Sequence changes in a minibinder against a Bacteroidota histidine phosphatase family protein

The target was a histidine phosphatase family protein from Bacteroidota.

Target sequence: MKKNRMLIALAFACGLFSYSSQAQESFKGKRTFYIVRHAEKDKGNDPAISAIGKDRAGDLYRTLKDKKIKLIMATQYRRTGMTADSLRLYNKIDSIQYSADATGEQFASAVRLRTGRAKNILVVGHSNTLPALVRQLGVQDYRVKELPESEYDNLFVVTVKNGRATLRQLKYGKLSPPQDEVKKMSLE

Starting binder sequence: QKFNFKPTSVELDLKKYQIKITFEDYDENGRKLVLILTFDFSPGGKEIMEEFFEKIKEILSKYRKPQ

This is the structural model for those sequences.
Amino acid sequence: MKKNRMLIALAFACGLFSYSSQAQESFKGKRTFYIVRHAEKDKGNDPAISAIGKDRAGDLYRTLKDKKIKLIMATQYRRTGMTADSLRLYNKIDSIQYSADATGEQFASAVRLRTGRAKNILVVGHSNTLPALVRQLGVQDYRVKELPESEYDNLFVVTVKNGRATLRQLKYGKLSPPQDEVKKMSLE
Amino acid sequence: QKFNFKPTSVELDLKKYQIKITFEDYDENGRKLVLILTFDFSPGGKEIMEEFFEKIKEILSKYRKPQ
């Protein structure tokens, strides 16, 4: 037992011992990652999600509200955090940031070091980086390089247990329209 | 200043049979300069233009920000 004030002072003074050793080696038991691309966005530099994107954030909440999500991971780009806002606020879930990179190594590092004992985690990423996240969790035979940029409705469920990762691919919310005959790639 | 236009986007319109490539540069004052090249192709050239689009896309993907 202890008093809250005493615990806070002791935790600050000795604050390193409890976090680094438990999260780094392996997670005991089953862990489930729910992984989505950010919702539809406006144009521009680091844009917010659009009106349609806000509807999709609501769809994401309705899809995941009963999955006992304990942690949200989003990138440095504001559209990824905004995609999770309905779930985060209604269910009062903590969020951490990871750096979007091409290999997913920053995501993997964040999972090892900063996810604690969370069993069910929402991960929001990007169409050209999300496949690497799936591989970093142990689905090494997932060979897709990038998701189609027209698709915002994919839900990846990666279950990790006893060092084994399995993938289920689902859809959520309003289905994205089929890709039309105009194809485009832009650096921005 | 010498110009150093770099490709920044490619668009393939299979309905209009057009491929459009956008190049960008900046002047000495930091203003954006835009050059757009549009090529029409025949309906028989669809598969070749799709392959060309994919190669340009591959080149651009090296420098793309998270999408």

All structures, and all verdicts on whether a change strengthened, weakened or maintained binding, came from computation rather than measurement.

The mutant Y17R/Q67E was inferior to the starting design by the score. Binder Tyr17 had made no lasting target contact, whereas the terminal Gln67 had hydrogen-bonded through its backbone to target Arg37, His38 and Asn128. The mutant could not be placed reliably on the target. Disturbance of this anchor was a plausible cause, although the two changes were not separated.

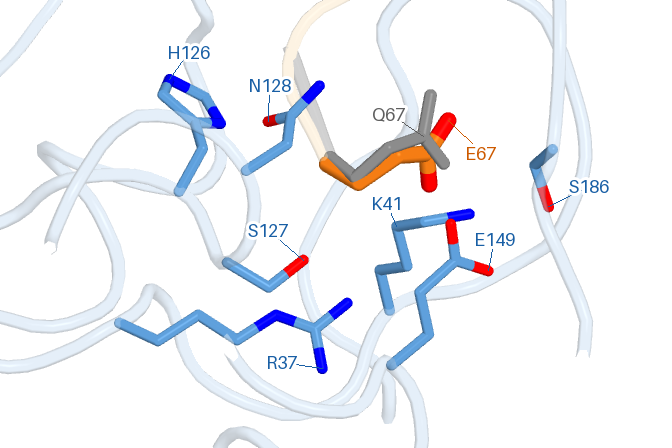
Q67E near target Arg37, His126, Asn128 and Glu149, with the old side chain in gray, the new one in orange and target residues in blue. Throughout, dashed lines are the polar contacts of just the one model drawn; only those that persist from model to model count as bonds in the text.

With L14K, computed binding went up. Binder Leu14, in a loop following the first strand, had only grazed target Glu181, whereas Lys14 formed a main-chain hydrogen bond with it. Binder Pro7 also gained contact with target Leu187 as packing shifted along the strand. Longer backbone pairing may have outweighed the new lysine's proximity to the positive target Lys183. This mutant became the running best.

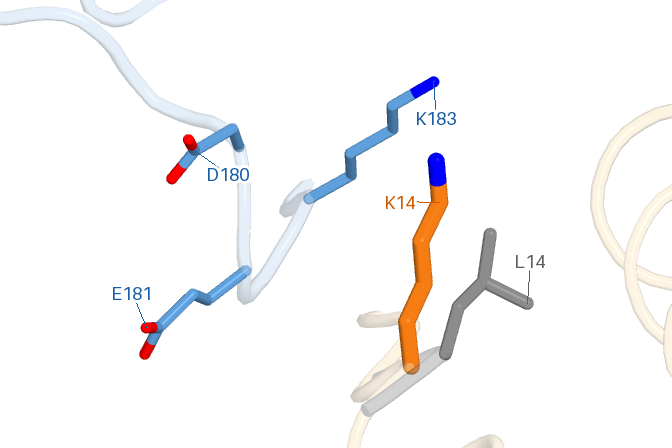
L14K beside target Asp180, Glu181 and Lys183, with the old binder superimposed on the new pose.

R64Y came out far behind in the prediction. Arg64, in the binder's tail, had formed salt bridges with target Glu146 and Glu149, hydrogen-bonded to the Ser186 backbone and lain against Asn128, Met185 and Leu187. No dependable complex emerged with tyrosine, probably because a neutral, rigid ring could not bridge the two carboxylates.

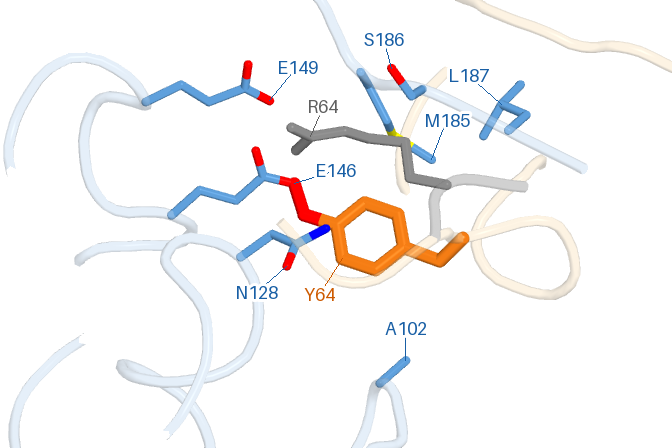
R64Y among target Asn128, Glu146, Glu149 and Met185 to Leu187.

P7E underperformed the running best by a wide margin in silico. Pro7, in the binder's first strand, had rested against target Leu187, and the mutant's binding mode was uncertain. Glutamate presumably lacked both the nonpolar surface and the backbone restraint of the proline ring.

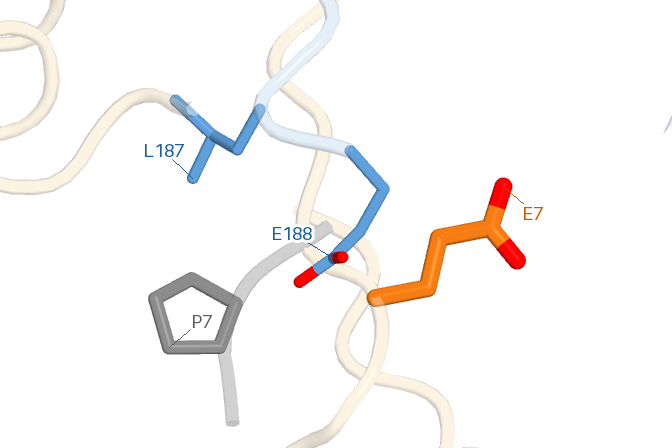
P7E near target Leu187 and Glu188, with the mutant overlaid on the earlier pose.

For P7R/D13S, computed binding fell sharply. The changes removed the binder side chains that had met target Leu187 and Val182, respectively, and left no reliable placement. The effect of Ser13 could not be isolated, but poor results with both charges at position 7 suggested that losing proline mattered more than the charge introduced.

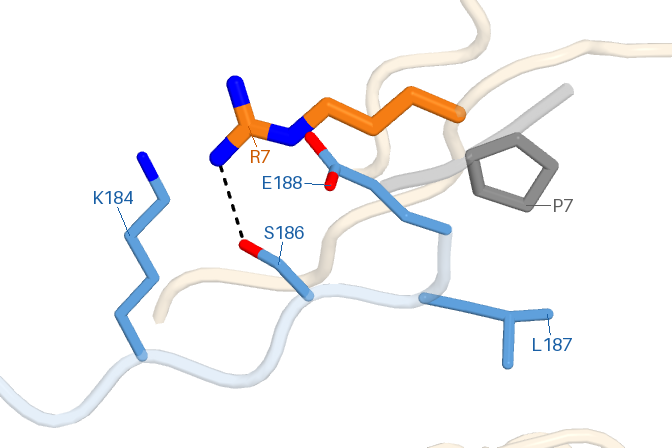
P7R near target Lys184, Ser186, Leu187 and Glu188.

N4K was about level with the running best by the score. Neither asparagine nor lysine at this loop position near the binder's N-terminus engaged the target consistently, so the added charge had no evident partner. The change was not kept.

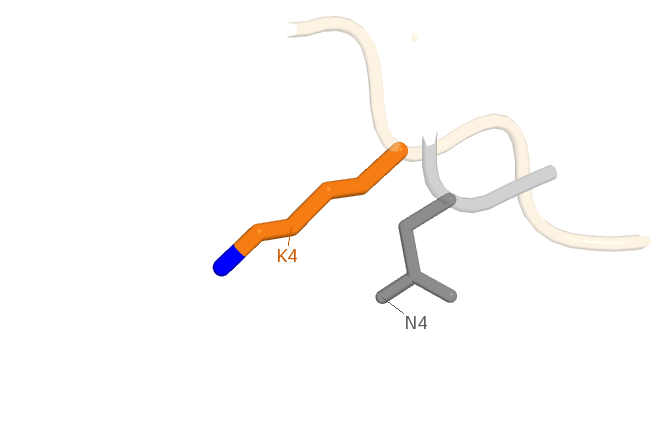
N4K, with no target residue near enough to be drawn.

S61E came out ahead in the prediction. Ser61, on the binder's helix, had scarcely reached target Met185, whereas the longer Glu61 lay against it. Packing by the glutamate's methylene groups may have more than offset its closeness to the similarly charged target Glu146. The change joined L14K in the running best.

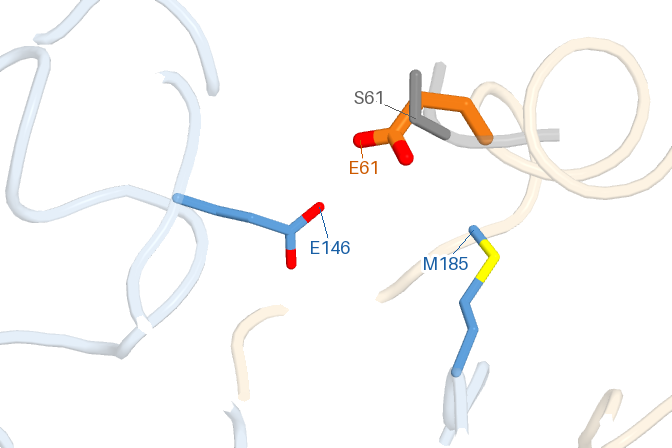
S61E beside target Glu146 and Met185.

K15R left computed binding essentially unchanged. Lysine and arginine at this binder loop position both leaned on target Glu181, as expected of two long, positive side chains. Binder Lys14 engaged Glu181 more fully while binder Ser9 lost contact with target Lys184, with no net benefit, and Lys15 was retained.

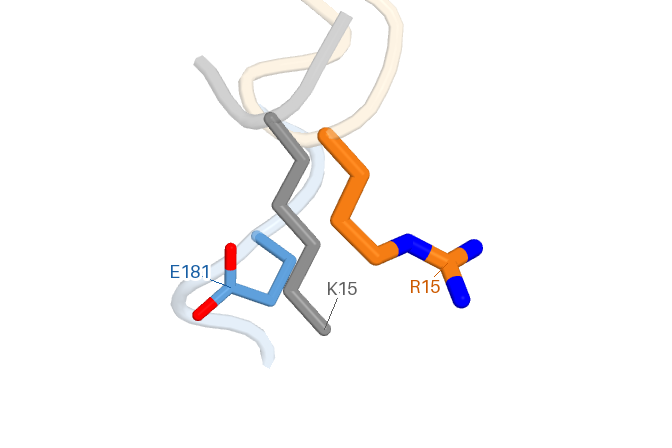
K15R beside target Glu181.

L12Y/R64E was greatly inferior by the score. Binder Leu12 had paired through its backbone with target Lys183, and Arg64 had bridged target Glu146 and Glu149. The mutant had no well-defined bound position. A carboxylate facing two glutamates would be expected to repel them, although the bulkier Tyr12 may also have contributed.

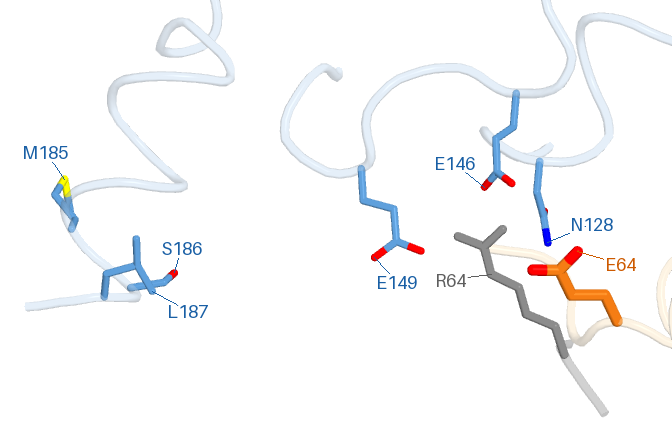
R64E among target Asn128, Glu146, Glu149 and Met185 to Leu187.

Computed binding dropped steeply for T8D/F53V. Binder Thr8 had shared a backbone hydrogen bond with target Leu187 and touched Glu188, while Phe53 on the binder's helix had lain against target Lys183. No trustworthy complex was obtained. Aspartate favors strands less than threonine and might repel Glu188, and valine has less reach than phenylalanine, so either change could have been responsible.

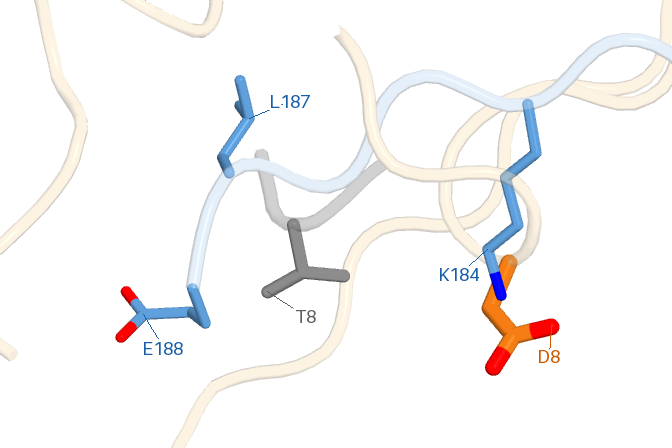
T8D near target Lys184, Leu187 and Glu188, with the mutant overlaid on the earlier pose.

F52L/K62P outperformed the running best in silico. Both positions lay in the binder's helix, and neither had a persistent target contact before or after, so the contacts did not explain the gain. Proline near the helix end might have helped to orient the tail, but neither change was tested alone. Both were carried forward.

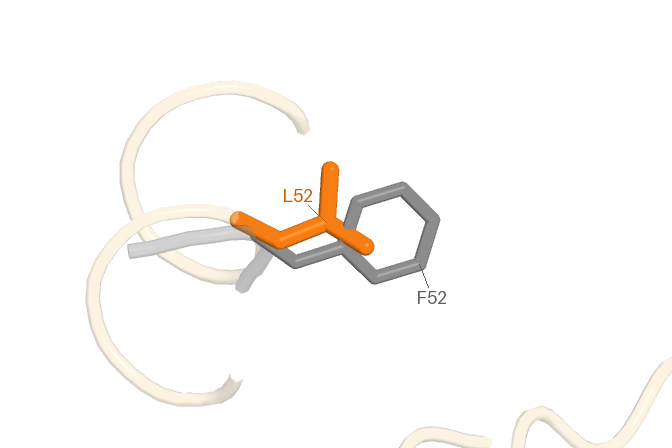
F52L, with no target residue near enough to be drawn.

With L12Q, computed binding went down. Gln12 preserved the binder strand's backbone hydrogen bond with target Lys183 but lost the packing that leucine had made against that residue. A hydrophobic side chain apparently suited the aliphatic part of the lysine better than a polar amide did.

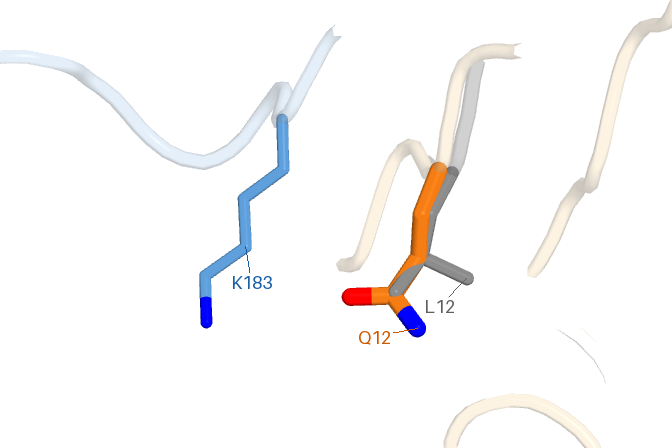
L12Q beside target Lys183.

V34T came out roughly even in the prediction. This position in the binder's third strand made no sustained target contact with either residue, and threonine retained valine's branched shape. The running best kept Val34.

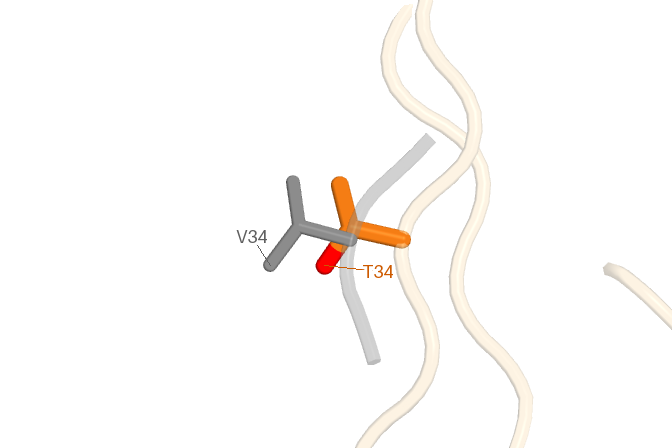
V34T, with no target residue near enough to be drawn.

Q67H underperformed badly in silico. Binder Gln67 had touched target Asn128 and Ser186 while its backbone hydrogen-bonded to Arg37, His38 and Asn128. With histidine, the binder's position became uncertain. Together with the earlier mutant containing Glu67, this suggested that a flexible, neutral amide helped to seat the terminal backbone.

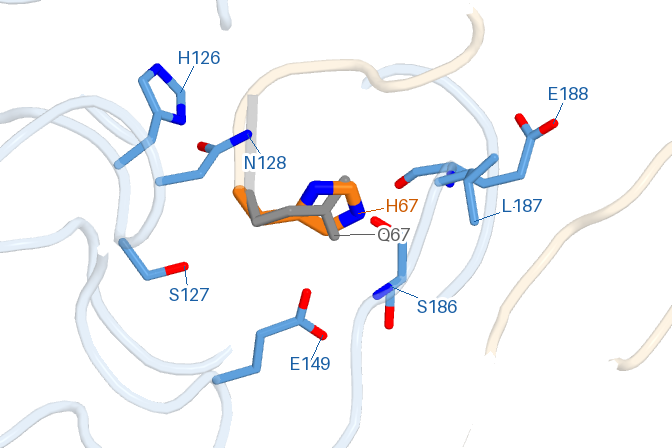
Q67H near target His126, Ser127, Asn128, Glu149 and Ser186.

Y63M was superior by the score. At the end of the binder's helix, tyrosine and methionine alike only brushed target Leu187, so the contacts offered no clear reason. The slimmer, more flexible side chain may have been easier to accommodate. The change entered the running best.

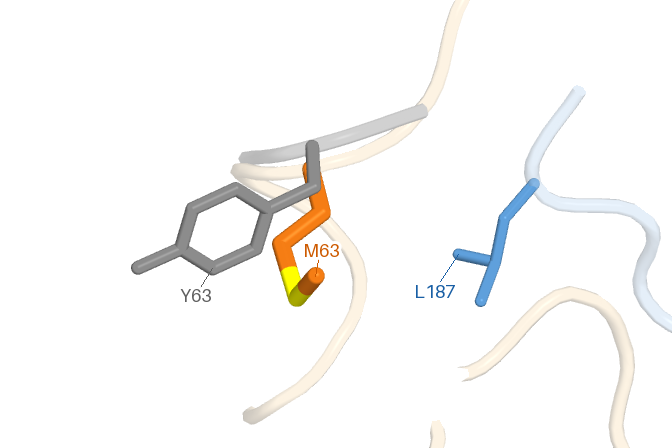
Y63M beside target Leu187.

E61Q/R64A finished well behind in the prediction, by a large margin. Binder Glu61 had contacted target Met185 close to Glu146, and Arg64 had formed salt bridges with Glu146 and Glu149. The mutant could not be positioned with confidence. Since glutamine preserved the length of Glu61 without its charge, loss of the arginine was the likelier cause, as the single change R64Y also suggested.

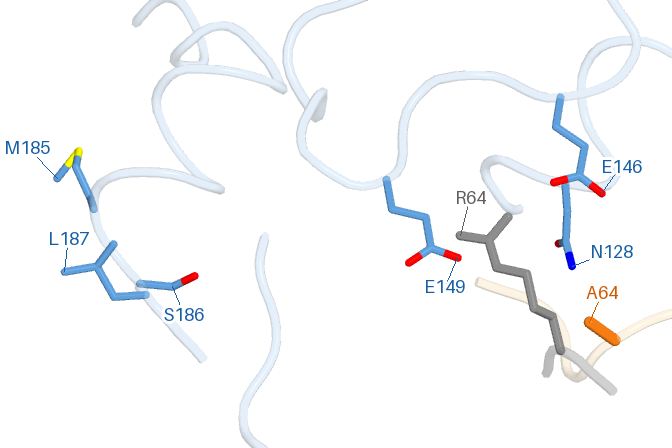
R64A among target Asn128, Glu146, Glu149 and Met185 to Leu187.

The best design overall carried L14K/F52L/S61E/K62P/Y63M. It was far superior to the starting design by the score, and its interface was predicted with confidence.

Final binder sequence: QKFNFKPTSVELDKKKYQIKITFEDYDENGRKLVLILTFDFSPGGKEIMEELFEKIKEILEPMRKPQ

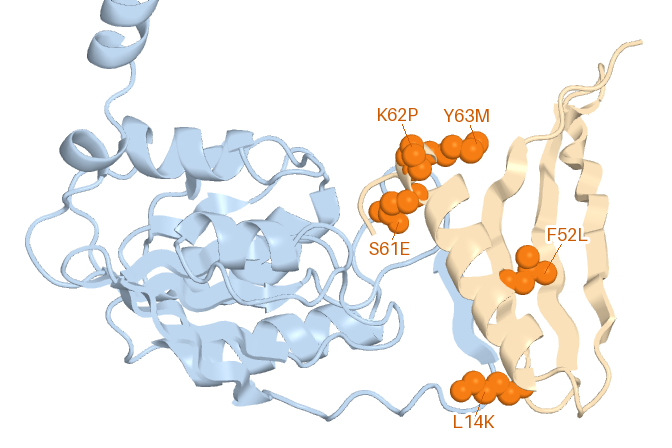
The final complex, with the target in pale blue, the binder in pale orange and side chains that differ from the start as orange spheres.

The predictions favored a binder that paired along the target's C-terminal segment, with the backbones of binder Thr8, Val10, Leu12 and Lys14 hydrogen-bonded to target Leu187, Met185, Lys183 and Glu181, respectively. Beside this pairing they favored proline at binder position 7 against target Leu187, hydrophobic leucine at 12 against Lys183, and a longer side chain than serine at 61 to reach Met185. Binder Phe53, Lys57 and Leu60 supplied further packing from the helix, though none was varied alone.

In the binder's tail, the predictions favored arginine at 64 to bridge target Glu146 and Glu149, and glutamine at 67, whose backbone met Arg37, His38 and Asn128. Between them, binder Lys65 paired with target Glu188 and Pro66 sat against Tyr77, Ala100 and His126, both untested. Leu52 with Pro62, and Met63, were preferred despite little or no target contact. The changes to avoid, by these predictions, were a charged residue at 7, a polar residue at 12, and replacement of Arg64 or Gln67.